# A nanobody against a Paludibaculum DUF1499 protein

A proline set within a helix is the most distinctive residue of this site, which spans a helical stretch and nearby loops of a DUF1499 domain-containing protein from Paludibaculum. The binder is a nanobody of 112 residues.

Target sequence: MLCPALLLLAALPAKPAGHCDSNPETAWCQAKTIFICARSGFMREAELERAIIQKPEFAKTGLVITRTQKDADLVLEVRRKPFTSQFTISVIDRRRQLLLGSDRSNSIGGHIEPKLANDFVRMLRANR

Starting nanobody: EVQLVESGGGLVQAGGSLRLSCVASGITGNLIHMAWYRQPPGNERDWVATITGDIIVYADSVKGRFTVSRDNAKNTLYLQMNSLEPEDTATYYCWDGLRRIWGQGTLVTVSS

Predicted starting complex, target first:
């Protein structure tokens, strides 16, 4: 499965409230489905998926991973900077094509998939 | 069309056990993404456990005491609750993530 090219608009800063009780209308709080777009020869999508599913912070959200990008509320996109060990993980509101959050990790000292799962969970905790 | 019905709740003394069942009717597939939630009296609904495929994740407050299992032949999700404490008192709800439906809940009361 190829990751579709997304035209990303510059995102406004995420609201720092971090709780859907206070800010229920955000894309973070209304999302029900997520598509993981993480193909790379240097990273295994299935291992990232398993690492995310095992996180209690994800498991409690009720978010469902979908295999169909067009049906997803959120897209979790992973890109590697060419010729480096550096990976960027981004969360995108699919319908509005807005960047909701982003973080970076590198594969030095271990597998990248758990590190990226931690990055994603940190964004969930801050925003959901 | 699709419904979830919880059962097995009741009154139990601290230290006791209960097994909750969530029977899914009107389903034409496996129970792939299911969860248990609970709502203590006067409080918000809390997450208890989630099963996604072969992966089961528990809330810290129930690890080691509660066990989730699934019987796809019977379209039933189970929650075995052992070493019950008064703070486990709540209405327990089954959630189907793929179909986005809740059961009506079953009340568990744990007395000291």
């Amino acid at each position: 499965m190829l990751c579709p090219a997304l035209l990303l608009l510059a995102a406004l800063p995420a609201k720092p409230a971090g709780h859907c009780d206070s800010n229920p209308e955000t894309a973070w709080c209304q999302a029900k489905t997520i598509f993981i777009c993480a193909r790379s020869g240097f990273m295994r999508e299935a291992e990232l998926e398993r690492a995310i599913i095992q996180k209690p912070e994800f498991a409690k959200t009720g978010l469902v991973i979908t295999r169909t990008q067009k049906d997803a509320d959120l897209v979790l996109e992973v890109r590697r900077k060419p010729f480096t060990s550096q990976f960027t993980i981004s969360v995108i509101d699919r319908r509005r094509q807005l960047l909701l959050g982003s973080d970076r990790s590198n594969s030095i000292g271990g597998h990248i998939e758990p590190k990226l799962a931690n990055d994603f969970v940190r964004m969930l905790r801050a925003n959901r | 069309e699709v419904q979830l019905v919880e059962s097995g709740g009741g009154l139990v003394q601290a230290g006791g056990s209960l097994r909750l069942s969530c029977v899914a009717s009107g389903i034409t597939g496996n129970l792939i993404h299911m969860a248990w939630y609970r709502q203590p009296p006067g409080n918000e609904r809390d997450w208890v456990a989630t099963i996604t495929g072969d992966i089961i994740v528990y809330a810290d407050s129930v690890k080691g005491r509660f066990t989730v299992s699934r019987d796809n032949a019977k379209n039933t999700l189970y929650l075995q609750m052992n070493s019950l404490e008064p703070e486990d008192t709540a209405t327990y709800y089954c959630w189907d993530g793929l179909r986005r439906i809740w059961g009506q809940g079953t009340l568990v009361t744990v007395s000291s």

Numbering is sequential along each chain, rather than following an antibody scheme. All structures here are computed, and each outcome comes from comparing modelled interfaces, not from measurement. Every candidate is built on the best design so far and compared with it. Substitutions are always in the nanobody.

## 1. p.Val57Met

With p.Val57Met in CDR2, predicted binding is sharply reduced. Valine rests against Gln54, Pro56 and Ala59 of the target helix, whereas the methionine variant cannot be placed reliably on the target. A longer, more flexible side chain may fit this spot poorly. Val57 stays.

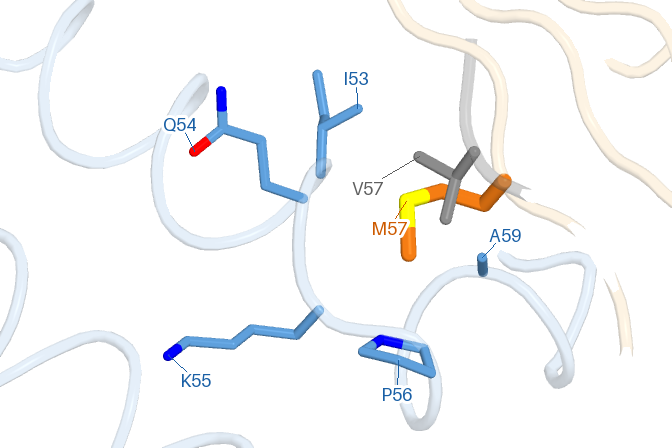
The p.Val57Met substitution near target Gln54, Pro56 and Ala59, with the old side chain gray, the new one orange and target residues blue. Only one of the repeated predictions is pictured each time, with dashes for its possible hydrogen bonds; the text goes by what most predictions agree on, which may be fewer bonds.

## 2. p.Thr50Tyr

The CDR2 substitution p.Thr50Tyr comes out far behind in the prediction. Threonine hydrogen-bonds to the backbone of target Ala59; with tyrosine, the binding arrangement becomes uncertain. There is probably no room for an aromatic ring so close to the target's main chain, and Thr50 is retained.

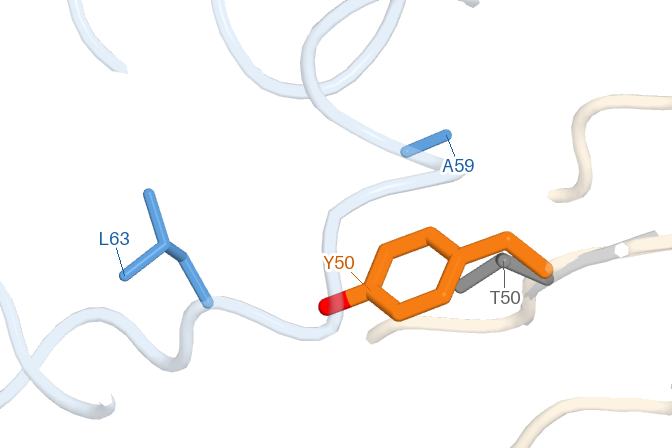
The p.Thr50Tyr variant laid onto the earlier design's pose, with target Ala59 and Leu63.

## 3. p.Gly97Arg

In CDR3, p.Gly97Arg is predicted to strengthen binding. Glycine only grazes target Val64, while arginine lies against it and hydrogen-bonds to the backbone of target Leu63. A long side chain ending in hydrogen-bond donors plausibly suits a loop with accessible carbonyls. This becomes the best design so far.

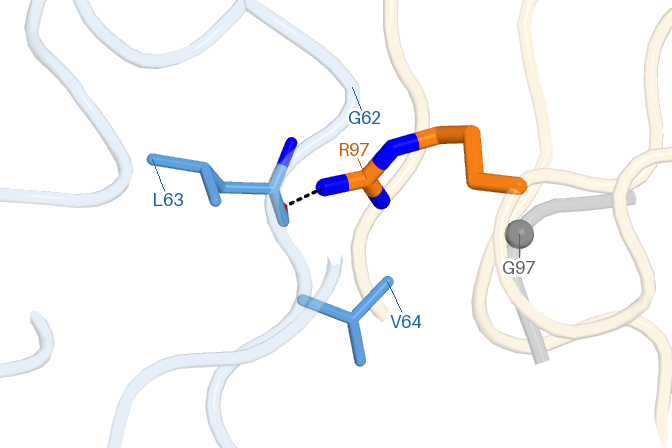
The p.Gly97Arg substitution beside target Gly62, Leu63 and Val64.

## 4. p.Ile55Val and p.Arg100Val

Pairing p.Ile55Val in CDR2 with p.Arg100Val in CDR3 lowers predicted affinity. The shorter residue 55 still meets target Ile53 but trades Arg50 for Gln54. Arg100 lies along target Lys32 and hydrogen-bonds to the backbones of Lys32 and Gly62, and valine keeps none of this. Either change could be responsible, and both are dropped.

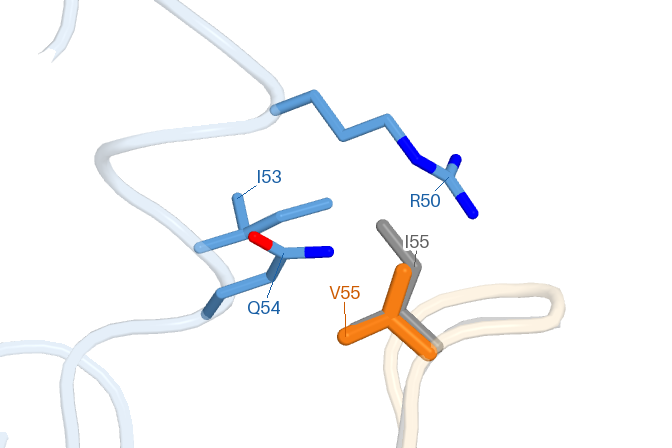
The p.Ile55Val substitution with target Arg50, Ile53 and Gln54.

## 5. p.Val57Pro

The candidate carrying p.Val57Pro scores below the best design so far. Proline still reaches target Ala59 but gives up Gln54 and Pro56, and it may also strain CDR2. Taken with methionine, this suggests that valine's compact, branched shape suits the helix surface. Valine remains.

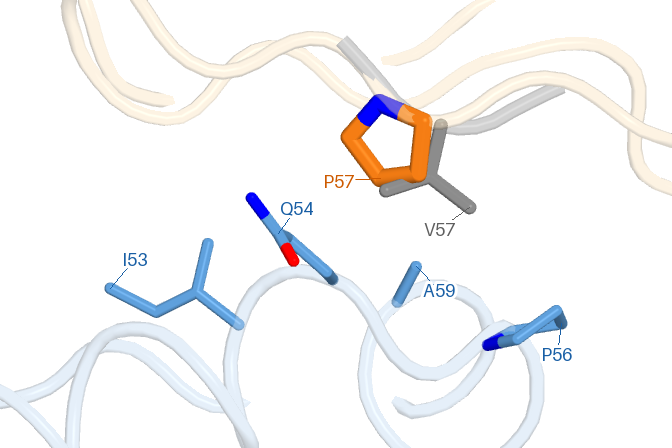
The p.Val57Pro substitution facing target Gln54, Pro56 and Ala59.

## 6. p.Thr52Val and p.Leu98Ile

Predicted binding is improved by p.Thr52Val in CDR2 together with p.Leu98Ile in CDR3. Residue 52 keeps its contact with target Ile53, now with a methyl in place of a hydroxyl. Ile98 settles against target Val64, which leucine only brushed, while the nanobody's His33 and Arg97 ease away from it. Better nonpolar matching may explain the gain, though neither substitution can be credited alone. Both are carried forward.

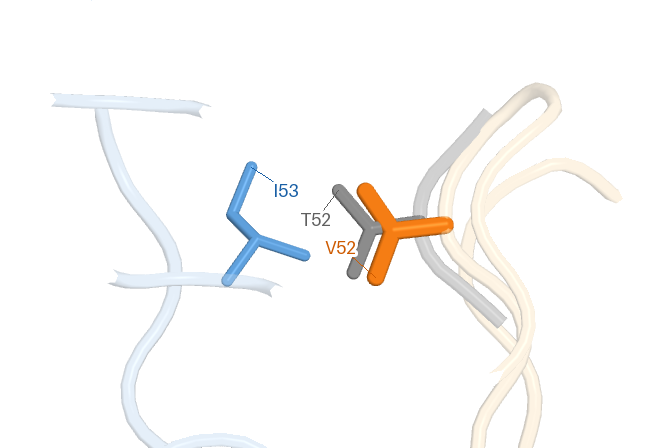
The p.Thr52Val substitution next to target Ile53.

## 7. p.Ile56Thr

With p.Ile56Thr in CDR2, predicted binding is essentially unchanged. Neither side chain makes lasting contact with the target, which probably explains why added polarity matters so little. The design keeps Ile56.

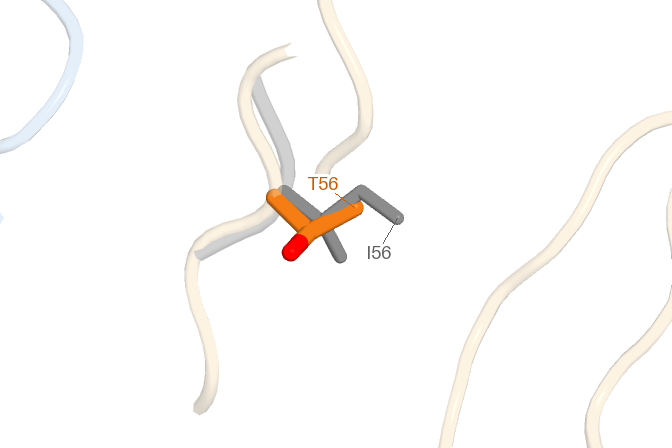
The p.Ile56Thr substitution, with no target residue close enough to be drawn.

## 8. p.Ile55Asp

Introducing p.Ile55Asp is predicted to weaken binding greatly. Isoleucine leans on target Arg50 and Ile53, and the aspartate variant yields no dependable model of the complex. An acid near arginine might look attractive, but this CDR2 position seems to need a hydrocarbon surface. Ile55 is kept.

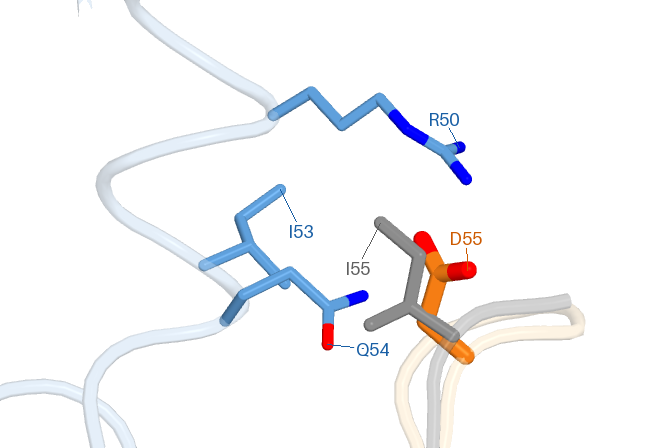
The p.Ile55Asp substitution near target Arg50, Ile53 and Gln54.

## 9. p.Arg100Trp

For p.Arg100Trp in CDR3, predicted affinity is much lower. Tryptophan still lies against target Lys32 but loses arginine's contact with Gly62, including the backbone hydrogen bond. Removing a positive charge from beside Lys32 apparently does not make up for that loss, so arginine stays.

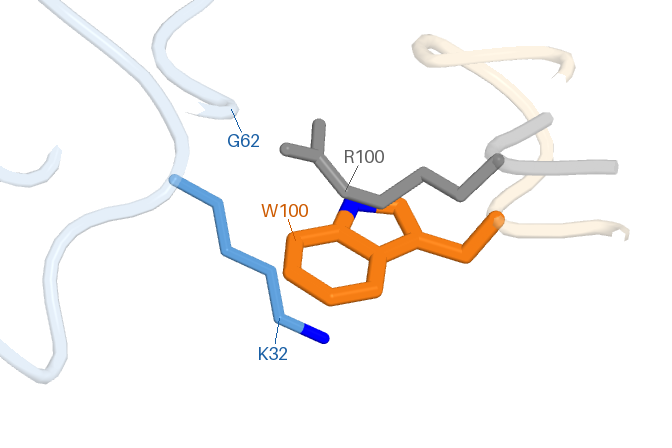
The p.Arg100Trp substitution with target Lys32 and Gly62.

## 10. p.Ile55Leu

The p.Ile55Leu candidate comes out behind in the prediction. Leucine preserves the contacts with target Arg50 and Ile53 and adds Gln54, so the contacts do not explain the drop. Isoleucine's particular branching may fit this part of the helix better, and it is retained.

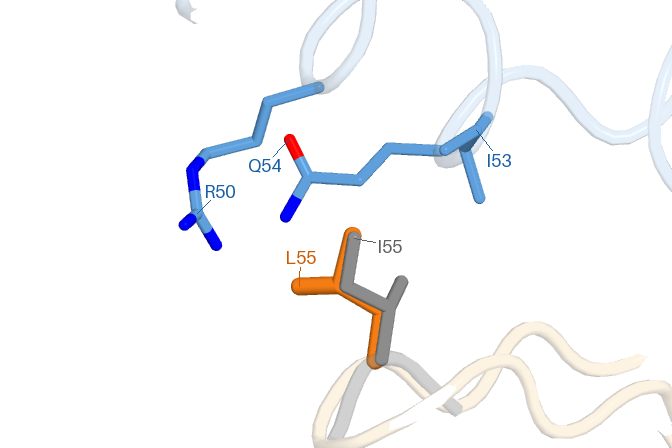
The p.Ile55Leu substitution against target Arg50, Ile53 and Gln54.

## 11. p.His33Leu

In CDR1, p.His33Leu scores far below the best design so far. Both side chains only skim target Val64, but the nanobody's Ile98 now loses its contact with that residue. The effect may be indirect, with leucine disturbing how CDR3 sits. The substitution is discarded.

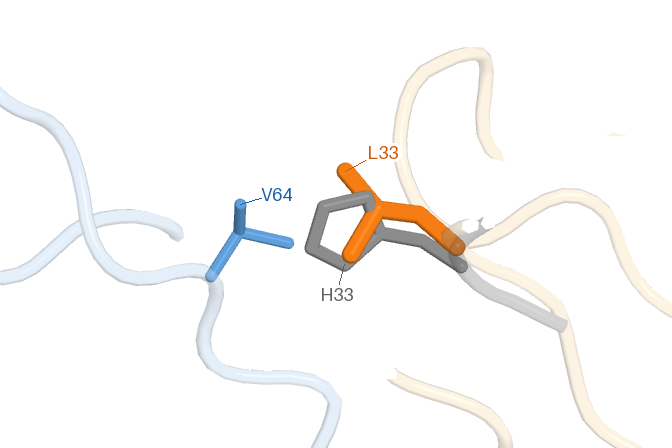
The p.His33Leu substitution near target Val64.

## 12. p.Thr50Ser and p.Asp54Ser

Together, p.Thr50Ser and p.Asp54Ser in CDR2 reduce predicted binding. Ser50 keeps both the close contact with target Ala59 and the hydrogen bond to its backbone. Ser54, however, forfeits aspartate's salt bridge to target Arg50. That lost charge pair is the likelier cause, though the substitutions are not tested separately. Neither is kept.

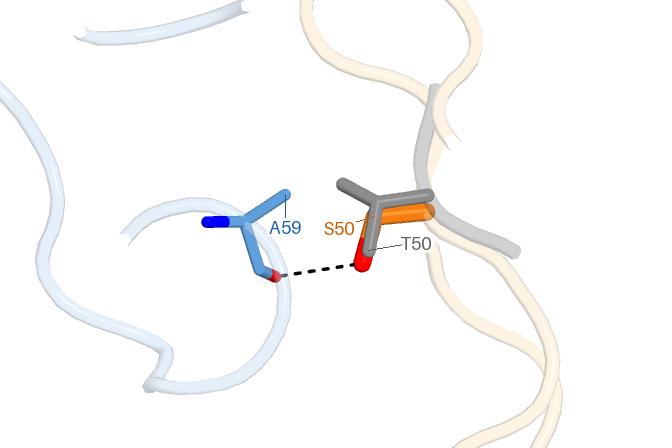
The p.Thr50Ser substitution beside target Ala59.

## 13. p.Arg100Gly

Predicted affinity is far lower with p.Arg100Gly. Glycine abandons target Lys32 and Gly62. The nanobody's Arg97 picks up Gly62 and Val64, but its backbone hydrogen bond moves from Leu63 to Gly62, and nanobody Thr50 sits less snugly against target Ala59. One arginine seemingly cannot do the work of both, and Arg100 remains.

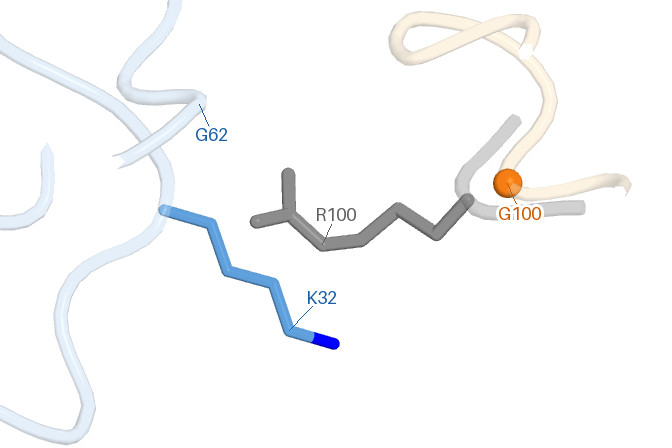
The p.Arg100Gly substitution with target Lys32 and Gly62.

## 14. p.Arg100Asp

The charge reversal p.Arg100Asp falls well behind in the prediction. Aspartate could in principle pair with target Lys32, but it scarcely reaches it and loses Gly62. Nanobody Arg97 shifts toward both residues, giving up its hydrogen bond to Leu63, and nanobody Ile55 parts from target Arg50. Reach and hydrogen-bond donation appear to matter more here than opposite charge. Arginine is again retained.

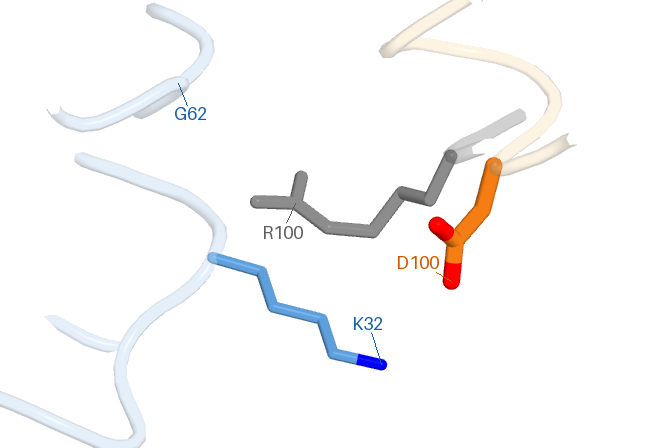
The p.Arg100Asp substitution near target Lys32 and Gly62.

## 15. p.His33Asn

With p.His33Asn in CDR1, predicted affinity is higher. Asparagine, like histidine, makes only glancing contact with target Val64, so the contacts offer no explanation. Given the leucine result, a small polar residue may sit more comfortably here than a nonpolar one. This is now the best design so far.

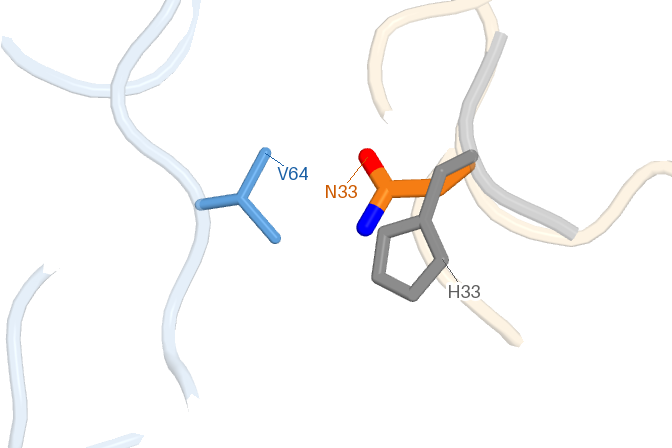
The p.His33Asn substitution near target Val64.

## 16. p.Arg97Val

In CDR3, p.Arg97Val is predicted to weaken binding severely. Arginine here hydrogen-bonds to the backbones of target Thr61 and Leu63 and rests on Val64, whereas valine meets only Gly62. Like the original glycine, it has no side-chain donors, which probably accounts for the loss. Arg97 stays.

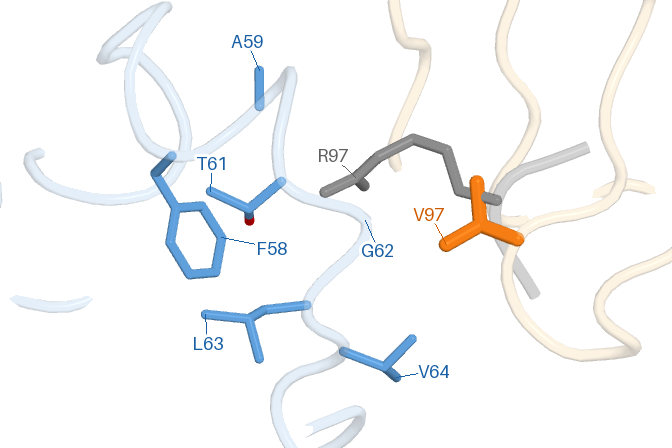
The p.Arg97Val substitution beside target Thr61, Gly62, Leu63 and Val64.

## What the predictions favor at this site

The best design overall is candidate 15, carrying p.His33Asn, p.Thr52Val, p.Gly97Arg and p.Leu98Ile. It scores far above the starting nanobody, and its interface is modelled with confidence.

Final nanobody: EVQLVESGGGLVQAGGSLRLSCVASGITGNLINMAWYRQPPGNERDWVATIVGDIIVYADSVKGRFTVSRDNAKNTLYLQMNSLEPEDTATYYCWDRIRRIWGQGTLVTVSS

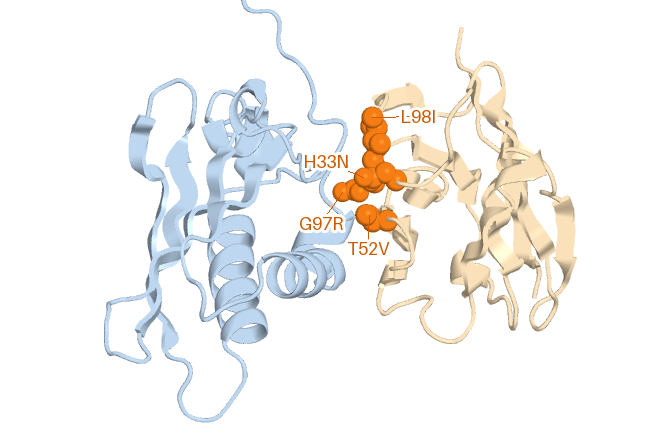
The final complex, with the target pale blue, the nanobody pale orange and the side chains that differ from the start as orange spheres.

Along the target helix, the predictions favor closely fitted side chains from CDR2: Val52 against Ile53, Ile55 against Arg50, Ile53 and Gln54, and Val57 against Gln54, Pro56 and Ala59. Nanobody Thr50 supplies a small hydroxyl-bearing side chain at the backbone of target Ala59, and Asp54 offers an acid to target Arg50. From the framework, Trp47 covers target Pro56, Ala59 and Lys60, and Tyr37 hydrogen-bonds to the Lys60 backbone, though neither is varied here.

At the target loops, the predictions favor long hydrogen-bond donors from CDR3. Arg97 engages the backbones of Thr61 and Leu63, and Arg100 those of Lys32 and Gly62, despite the lysine's like charge. Near target Val64, nanobody position 33 does best with a small polar asparagine, and Ile98 is favored only as part of a pair with Val52.

In the nanobody, the models argue against bulk at position 50, an acid or even leucine at 55, methionine or proline at 57, leucine at 33, and giving up either Arg97 or Arg100.